# An antibody interface with ThiS

The target was the thiamine biosynthesis protein ThiS from Micrococcaceae.

Target sequence: MQQIEFILNTEAATVPAGSTVRELLAAHLGKSIGTDGRASDGSRLGVAVAVDSAVVPRSGWNDFELKPGHRVELVTAAQGG

Starting antibody Fv, numbered sequentially along each chain: VH: QVQLQQSGAELVKPGASVKLSCKASGYDIELYFLYWVKQRPGQGLEWIGEILAAFDYTNFNEKFKSKATLTVDKSSSTAYMQLSSLTSEDSAVYYCTRGSSFEYWGQGTLVTVSA VL: DIQMTQSPASLSVSVGETVTITCRASENVHKMVAWYQQKQGKSPQLLVYAASYLEDGVPSRFSGSGSGTQYSLKINSLQSEDFGSYYCQHSISKPWTFGGGTKLEIK

Predicted starting complex, target first:
């Protein structure tokens, strides 16, 4: 029920307290993402996640809890040409 | 503890290129954004761009997009910035920095472009 | 790009005085503002992040404040080691930009 405020890329954003990087990413991309960090539809996500300028590896997305004041950056790798 | 050690001063001619280095210690260089900043005398500070080596990601201030190239050599924990087609406007001190609030700064590298 | 308009450009003040330096952002930067001190011939050093949080080791006579587009750095009871240049910087969107700087000199 409580919301926390953080920065997502260039904007202020909110999520319920206790939300993880996995849950944020799923909502942001509009995709279901498993606890292993893989999209449920089999598609490649093509994103890296950094919190406060440090990478959160895909294997840690489900365990990384967002906190008030975090700066979350979604970094996309180049897709094809 | 985090340290950023930059290469020594450069005196170069217009039209040449220069490659500046920034050796990182105390952390894994590929897992953190590293930033580069330009300071010309009397003109303050400009953000050049960023690199996240684990994902081959770079992003540049549009002003520097065709001027600067950023790379990281993971084995030596060293970041590089190459500046091309040098002009007198490129004479400056260049810093590498780490942290989303630039908590860590290298000592700076003076580049002087002189005919 | 978001512009940071810093004022004043310079100040001539005495030890023991209180100084306020201001930055105005051209749009809302959501408190993503840092303040740096730079002494002659040295790298900048972080003083304040997220508008109001003091970096570890920074004396408590420094304080930051602000929200929206208006931000300030205050130095109470100025000491001789506080002379140098000061810069604000926003980090809400790329490119991150700096204010033009404030040179703080002994009167």
């Amino acid at each position: 029920m409580q919301q926390i405020e953080f920065i997502l890329n260039t904007e202020a954003a909110t999520v319920p307290a206790g939300s993880t990087v996995r849950e944020l990413l799923a909502a942001h991309l509009g995709k279901s993402i498993g606890t292993d960090g893989r999209a449920s539809d089999g598609s490649r996500l093509g994103v890296a996640v950094a919190v406060d300028s440090a990478v959160v590896p895909r294997s840690g997305w489900n365990d990384f809890e967002l906190k008030p004041g975090h700066r979350v950056e979604l970094v996309t790798a180049a897709q094809g040409g | 503890q985090v340290q950023l050690q930059q290469s020594g001063a450069e005196l170069v001619k217009p039209g040449a290129s220069v490659k500046l280095s920034c050796k990182a210690s105390g952390y894994d260089i590929e897992l953190y954004f590293l930033y580069w900043v330009k300071q010309r005398p009397g003109q303050g500070l400009e953000w050049i761009g960023e690199i996240l080596a684990a994902f081959d990601y770079t992003n540049f201030n549009e002003k520097f997009k065709s001027k600067a190239t950023l790379t990281v050599d993971k084995s030596s924990s060293t970041a590089y910035m190459q500046l091309s087609s040098l002009t007198s406007e490129d004479s400056a001190v260049y810093y590498c920095t780490r942290g989303s609030s630039f908590e860590y700064w290298g000592q700076g590298t003076l580049v002087t472009v002189s005919a | 790009d978001i512009q940071m308009t810093q004022s004043p450009a310079s100040l001539s003040v005495s030890v023991g005085e209180t100084v306020t330096i201001t930055c105005r952002a051209s749009e809302n930067v959501h408190k993503m503002v840092a303040w740096y001190q730079q002494k002659q011939g040295k790298s900048p050093q972080l003083l304040v992040y997220a508008a109001s949080y003091l970096e570890d080791g920074v004396p408590s006579r420094f304080s930051g404040s602000g929200s929206g587009t208006q931000y300030s750095l205050k130095i109470n009871s100025l000491q001789s080691e506080d002379f140098g240049s000061y810069y604000c910087q926003h980090s809400i969107s790329k490119p991150w930009t700096f204010g033009g700087g404030t040179k703080l000199e002994i009167k």

Nothing was measured in a laboratory: every structure was computed, and each effect was judged from the modelled interface.

## Heavy-chain loops around target residues 52 to 55

The first mutant carried heavy-chain Y35S in CDR-H1, where Tyr35 only grazed the target's Ser53 and Glu73. The change was strongly disfavored by the calculation, and no reliable binding pose emerged. Such light contacts hardly explain the result, though the ring may have supported neighboring loops in a way that a small serine could not.

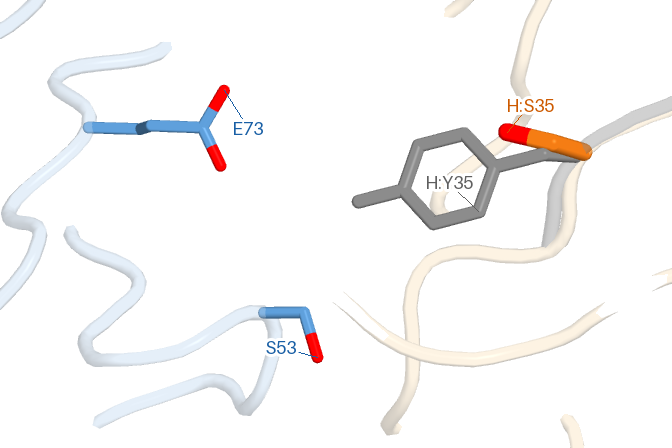
Heavy-chain Y35S laid onto the earlier pose near target Ser53 and Glu73, with the old side chain gray, the new one orange and target residues blue. Here and below, any dashes link polar atoms that lie close in one sampled model; the text counts only contacts that most of the models share.

Heavy-chain Y32P replaced a ring in the same loop that rested against the target's Ala54. The predicted effect was sharply negative, leaving the complex without a dependable model. Proline offers less packing surface and restricts the backbone, so it may have distorted a loop whose flanking residues, 31 and 33, both formed main-chain hydrogen bonds with the target.

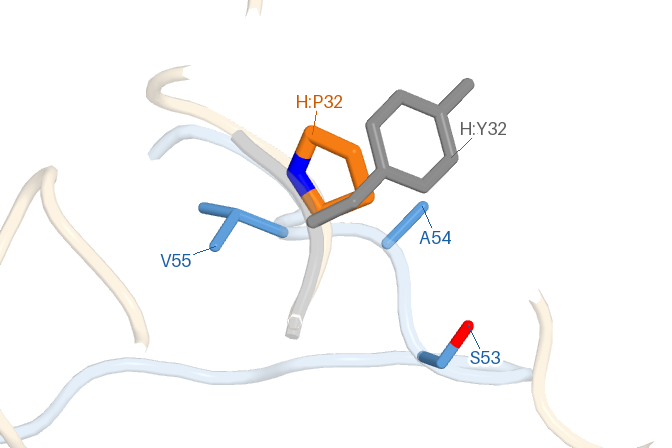
Heavy-chain Y32P with target Ser53, Ala54 and Val55.

In CDR-H3, heavy-chain S100F altered a serine that lay against the target's Asp52 and Arg71. This was predicted to impair binding severely, and the antibody could not be placed with confidence. A bulky, nonpolar ring was probably a poor fit beside these charged residues.

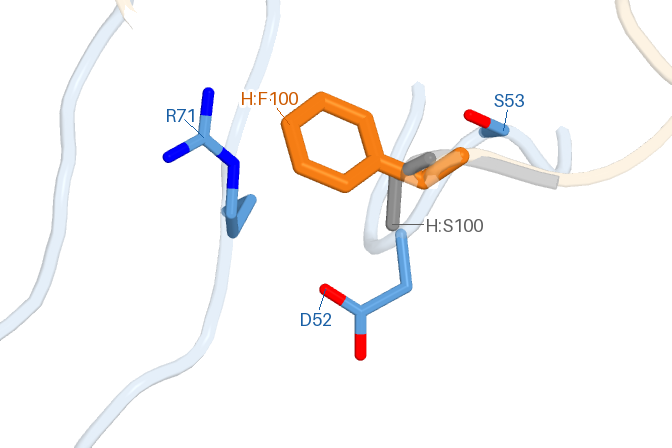
Heavy-chain S100F with target Asp52, Ser53 and Arg71.

Heavy-chain F33Y added a hydroxyl to a CDR-H1 ring that packed against the target's Ala50 and Ser53, at a position also bonded to Ser53 backbone to backbone. The calculation disfavored it. Tyr33 kept the hydrogen bond and the packing with Ser53, but touched Glu73 instead of Ala50. The site may have had little room for a polar tip on the ring.

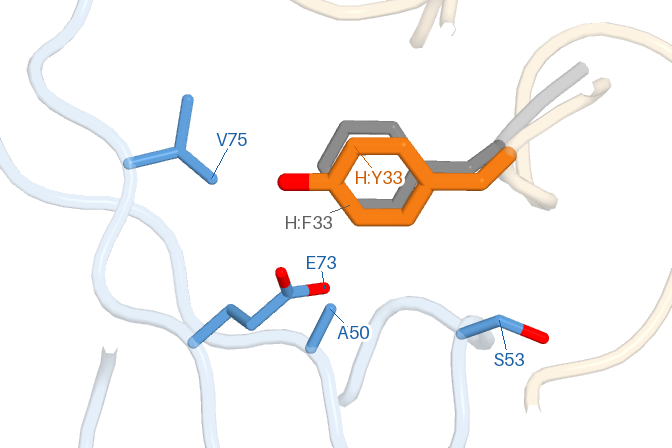
Heavy-chain F33Y with target Ala50, Ser53, Glu73 and Val75.

## CDR-H2 and the light-chain loops

One mutant combined heavy-chain F55I with light-chain S91D. Phe55, in CDR-H2, covered the target's Ala48 and Val55, while Ser91, in CDR-L3, hydrogen-bonded to the target's Arg71 through both backbone and side chain. The pair was heavily disfavored in the calculation and yielded no trustworthy pose. Isoleucine may have covered the nonpolar patch poorly, or aspartate may have fitted badly despite complementing the arginine's charge; the two effects could not be separated.

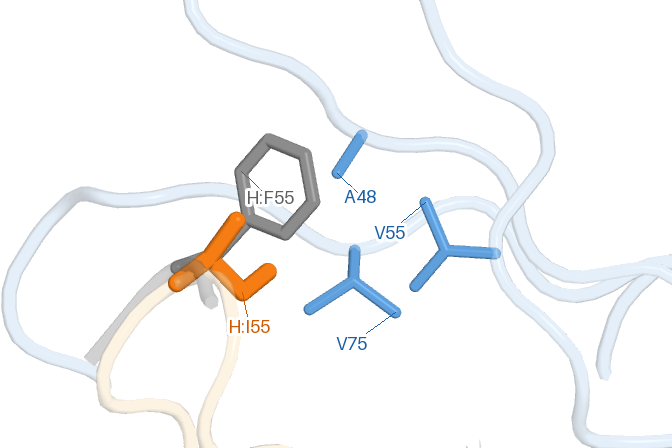
Heavy-chain F55I with target Ala48, Val55 and Val75.

Light-chain I92N changed a CDR-L3 residue that leaned on the target's Ile7 and Thr10. Its predicted effect was strongly negative, with the binding arrangement left uncertain. Asparagine is close to isoleucine in size, which suggests that the trouble lay in setting a polar amide against the hydrocarbon of Ile7.

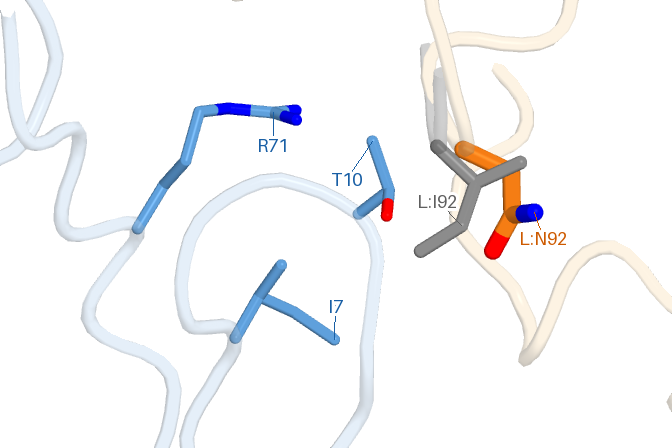
Light-chain I92N laid onto the earlier pose beside target Ile7, Thr10 and Arg71.

Heavy-chain Y57H exchanged the CDR-H2 ring that sat against the target's Val75. The change was predicted to improve binding, and this mutant became the working design. His57 still packed on Val75, while heavy-chain Phe33 gained contact with the target's Glu73 and heavy-chain Phe55 with its Ala77. The smaller ring may have allowed its neighbors to settle closer.

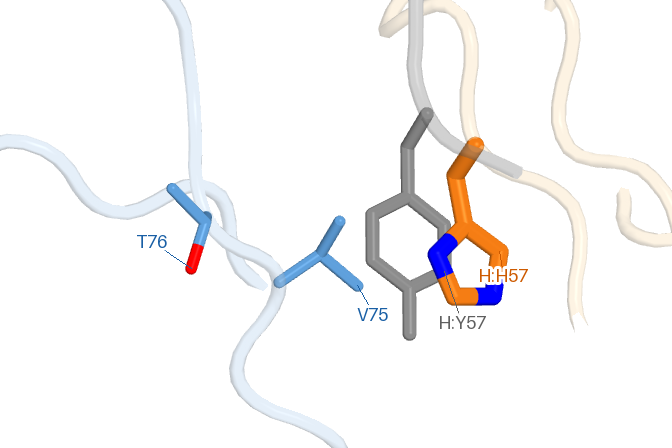
Heavy-chain Y57H with target Val75 and Thr76.

Light-chain W96R replaced a CDR-L3 tryptophan that just brushed the target's Arg71. The calculation weighed heavily against it and found no convincing pose. A new positive charge near Arg71 would be expected to repel it, and losing the indole could also have loosened the packing between the antibody's own chains.

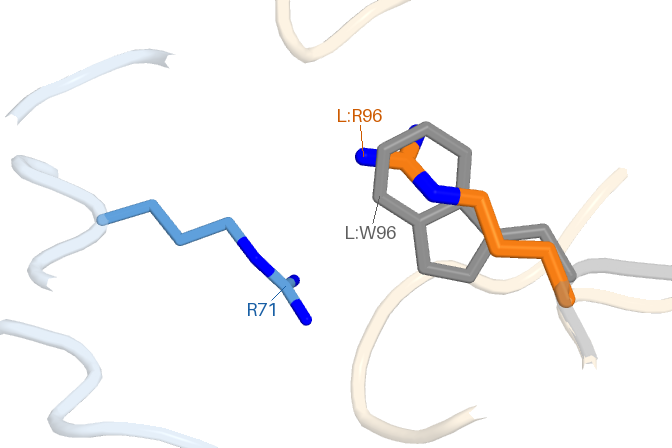
Light-chain W96R with target Arg71.

In CDR-L1, light-chain M32L altered a methionine that reached both Ile7 and Arg71 of the target. The predicted effect was negative. Leu32 retained only the Ile7 contact, and the side-chain hydrogen bond from light-chain Ser91 to Arg71 disappeared. Methionine's longer, unbranched chain probably helped to hold the arginine in place.

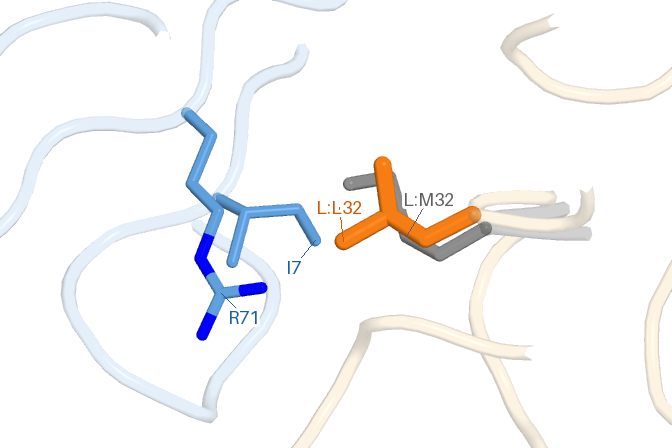
Light-chain M32L with target Ile7 and Arg71.

## CDR-H1 and its light-chain counterparts

Heavy-chain F33Y was next paired with light-chain I92Y. In the working design, Phe33 touched the target's Ala50, Ser53 and Glu73 and kept its backbone bond to Ser53, while Ile92 met the target's Ile7 and Thr10. Together the changes were predicted to impair binding greatly, and no reliable complex was obtained. Since F33Y had already been disfavored alone, the result said little about tyrosine at light-chain position 92.

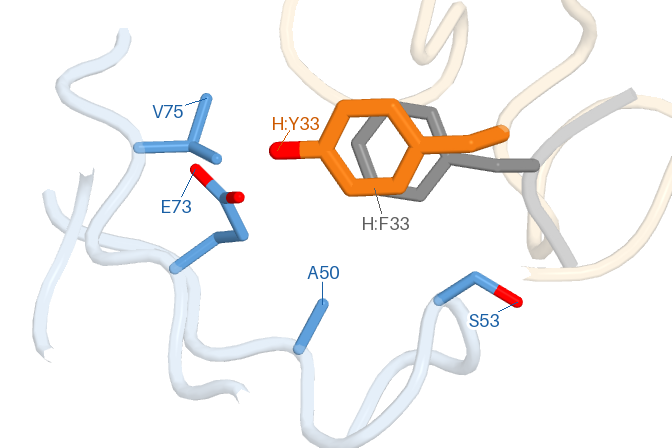
Heavy-chain F33Y with target Ala50, Ser53, Glu73 and Val75.

Heavy-chain L31G removed the side chain from a residue that both packed against the target's Val55 and hydrogen-bonded to its backbone. This mutant was disfavored by the calculation. Gly31 preserved the hydrogen bond but lost the packing, and light-chain His30 lost contact with the target's Ala12. The side chain apparently mattered, either by covering the valine or by keeping the loop less flexible than glycine would.

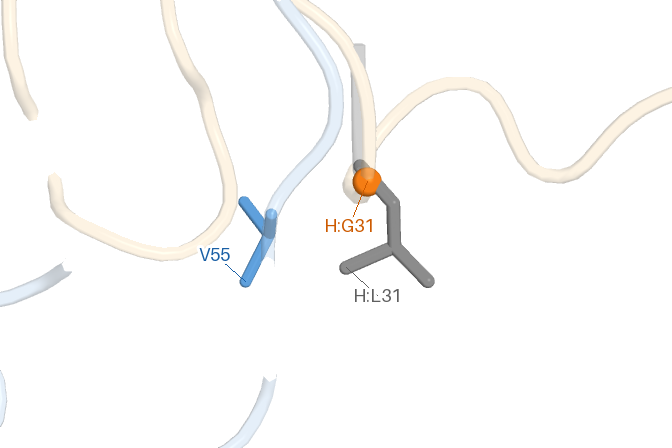
Heavy-chain L31G with target Val55.

Heavy-chain F33Y was then made alone in the His57 working design, again replacing the ring that met the target's Ala50, Ser53 and Glu73. This time the predicted effect was strongly negative. Tyr33 kept all of those contacts and the backbone bond to Ser53, so the contacts did not account for the drop. A penalty for partly burying the hydroxyl would fit both single F33Y mutants.

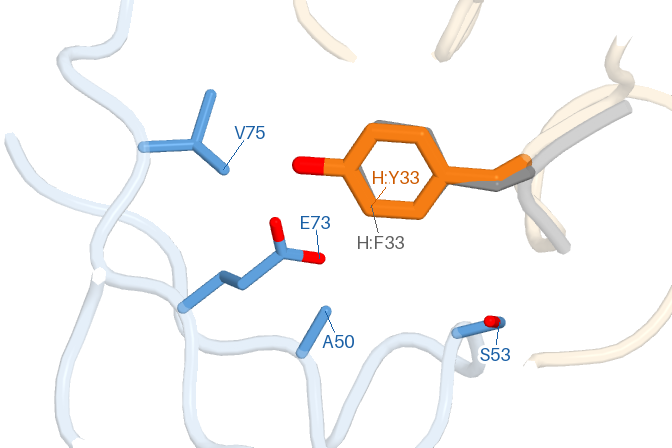
Heavy-chain F33Y with target Ala50, Ser53, Glu73 and Val75.

Another mutant joined heavy-chain F33Q to light-chain S91W, altering both that same phenylalanine and the serine hydrogen-bonded to the target's Arg71. The calculation strongly disfavored the combination, which had no well-defined pose. Glutamine gave up the aromatic surface and tryptophan added considerable bulk, so either could have been responsible.

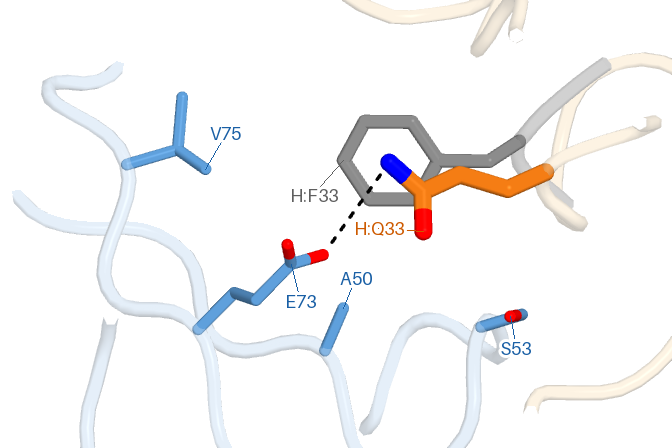
Heavy-chain F33Q with target Ala50, Ser53, Glu73 and Val75.

## The CDR3 loops around target Arg71

Heavy-chain S100N changed the CDR-H3 serine, which in the working design packed only against the target's Asp52. The predicted effect was positive, and the change joined Y57H in the working design. Asn100 stayed against Asp52 and added a backbone-mediated hydrogen bond to the target's Ser53 and a hydrogen bond to its Arg71. A compact amide seemed to reach polar partners that serine missed, without the nonpolar bulk of phenylalanine.

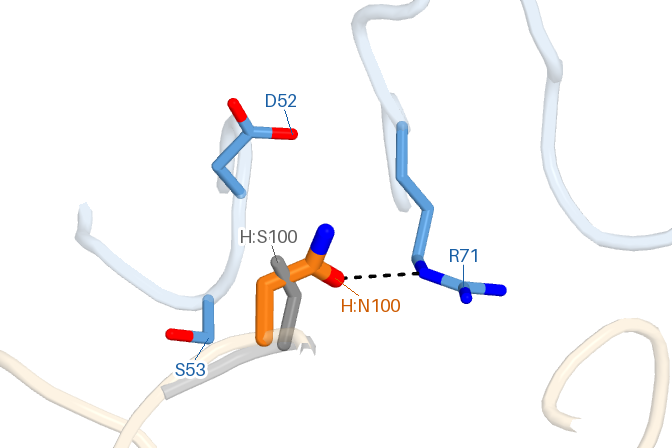
Heavy-chain S100N with target Asp52, Ser53 and Arg71.

Light-chain I92V shortened a side chain that now packed against the target's Ile7 alone. Predicted binding was essentially unchanged, and isoleucine was retained. Val92 lost the Ile7 packing and only skimmed the target's Asn9 and Thr10. Set beside the asparagine result, this suggested that nonpolar character mattered more here than that particular contact.

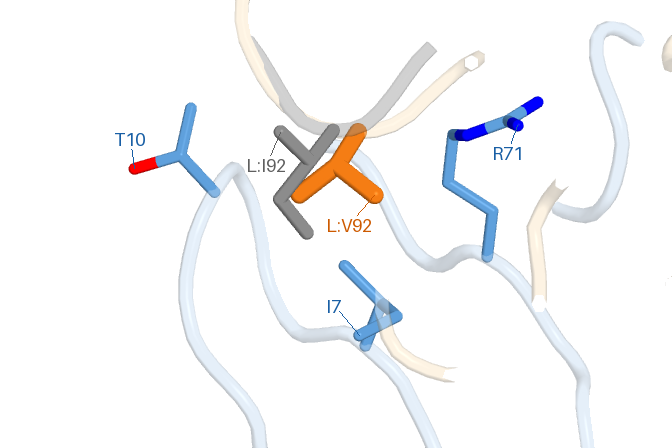
Light-chain I92V with target Ile7, Thr10 and Arg71.

Light-chain S91G removed the side chain of the serine that bonded to the target's Arg71 through both hydroxyl and backbone. The calculation was about neutral, so the working design kept serine. Gly91 maintained the backbone bond. The hydroxyl therefore appeared dispensable, at least with heavy-chain Asn100 also engaging the arginine.

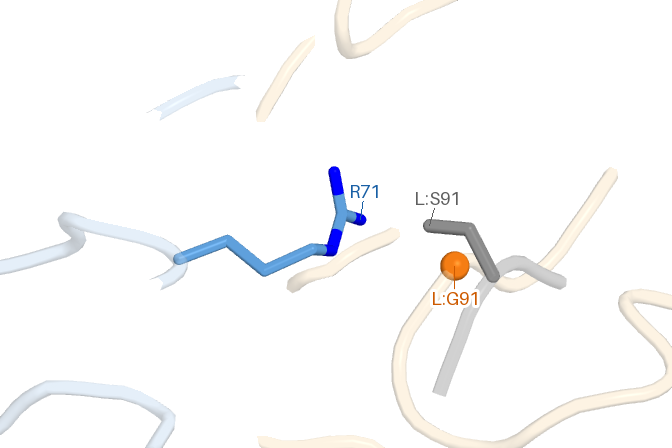
Light-chain S91G with target Arg71.

## Nonpolar contacts in CDR-H1 and CDR-L3

Heavy-chain F33V put a small branched residue in place of the ring spanning the target's Ala50, Ser53 and Glu73. It was predicted to impair binding drastically, and no credible pose remained. Valine is nonpolar but probably too short to fill the space. With the tyrosine results, this pointed to a need for both phenylalanine's size and its lack of a polar group.

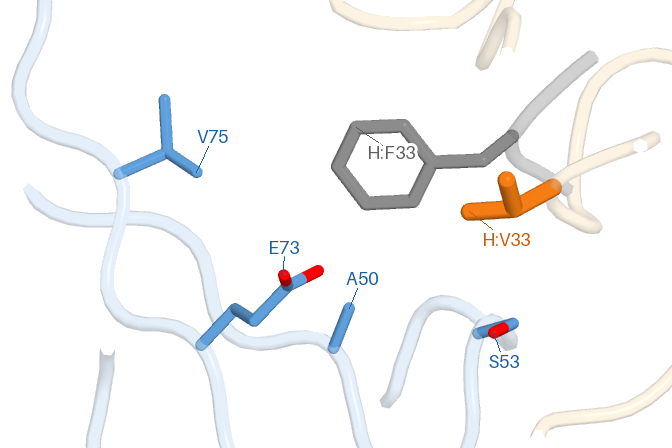
Heavy-chain F33V with target Ala50, Ser53, Glu73 and Val75.

Heavy-chain L31M was combined with light-chain I92L. Leu31 supplied packing and a backbone bond to the target's Val55, and Ile92 lay against the target's Ile7. The calculation favored the pair, and both changes entered the working design. Met31 preserved both interactions with Val55, while Leu92 touched the target's Thr10 as well as Ile7. Reshaping these nonpolar side chains may have improved the fit, but neither was tested alone, so neither could take the credit.

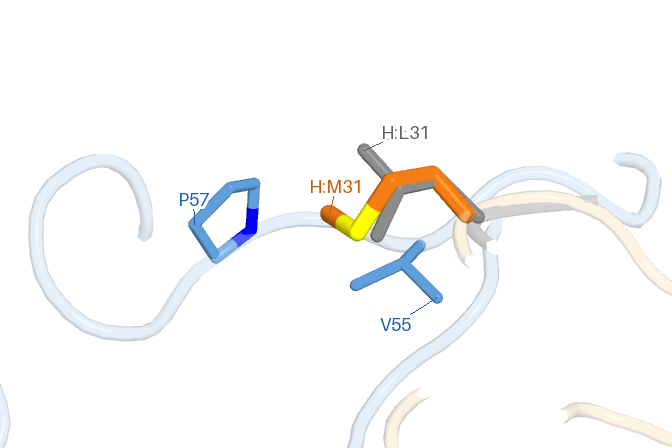
Heavy-chain L31M with target Val55 and Pro57.

## The assembled interface

The best design overall carried heavy-chain L31M, Y57H and S100N with light-chain I92L. It was strongly favored over the starting antibody by the calculation, and its interface was modelled with confidence.

Final sequence: VH: QVQLQQSGAELVKPGASVKLSCKASGYDIEMYFLYWVKQRPGQGLEWIGEILAAFDHTNFNEKFKSKATLTVDKSSSTAYMQLSSLTSEDSAVYYCTRGNSFEYWGQGTLVTVSA VL: DIQMTQSPASLSVSVGETVTITCRASENVHKMVAWYQQKQGKSPQLLVYAASYLEDGVPSRFSGSGSGTQYSLKINSLQSEDFGSYYCQHSLSKPWTFGGGTKLEIK

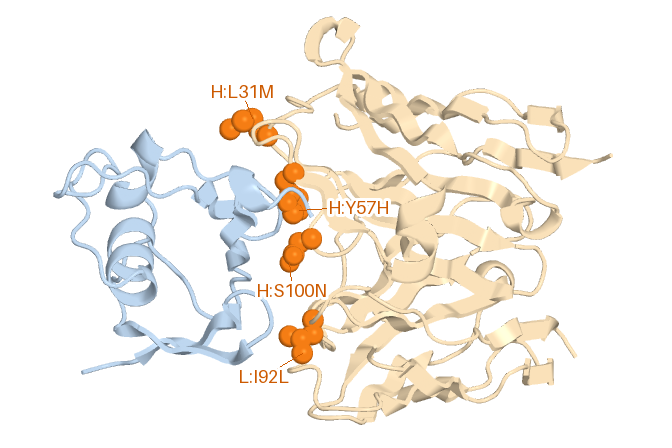
The whole final complex, with the target pale blue, the antibody pale orange and side chains that differ from the start as orange spheres.

Along target residues 50 to 55, the predictions favored main-chain hydrogen bonds from heavy-chain positions 31 and 33, backed by nonpolar packing. Position 33 called for phenylalanine, position 31 for a side chain such as leucine or methionine against target Val55, and positions 32 and 35 for their tyrosines over the replacements tried. At target Val75, heavy-chain His57 was preferred to tyrosine. Heavy-chain Leu52 and Phe55 also covered the nonpolar surface, although their separate contributions were not established.

Around target Asp52 and Arg71, the predictions favored a compact hydrogen-bonding asparagine at heavy-chain position 100, supported by light-chain Met32 and Trp96. Light-chain position 91 could make its backbone bond with either serine or glycine. Near target Ile7 and Thr10, light-chain position 92 suited an aliphatic side chain. Light-chain Lys94 formed a salt bridge with target Glu73, and heavy-chain Glu50 lay close to that same negative charge, but neither was varied.

The changes to avoid, according to the predictions, were tyrosine or valine at heavy-chain 33, glycine at 31, proline at 32, serine at 35 and a bulky ring at 100, along with leucine at light-chain 32, a polar amide at 92 and a positive charge at 96 facing the target's Arg71.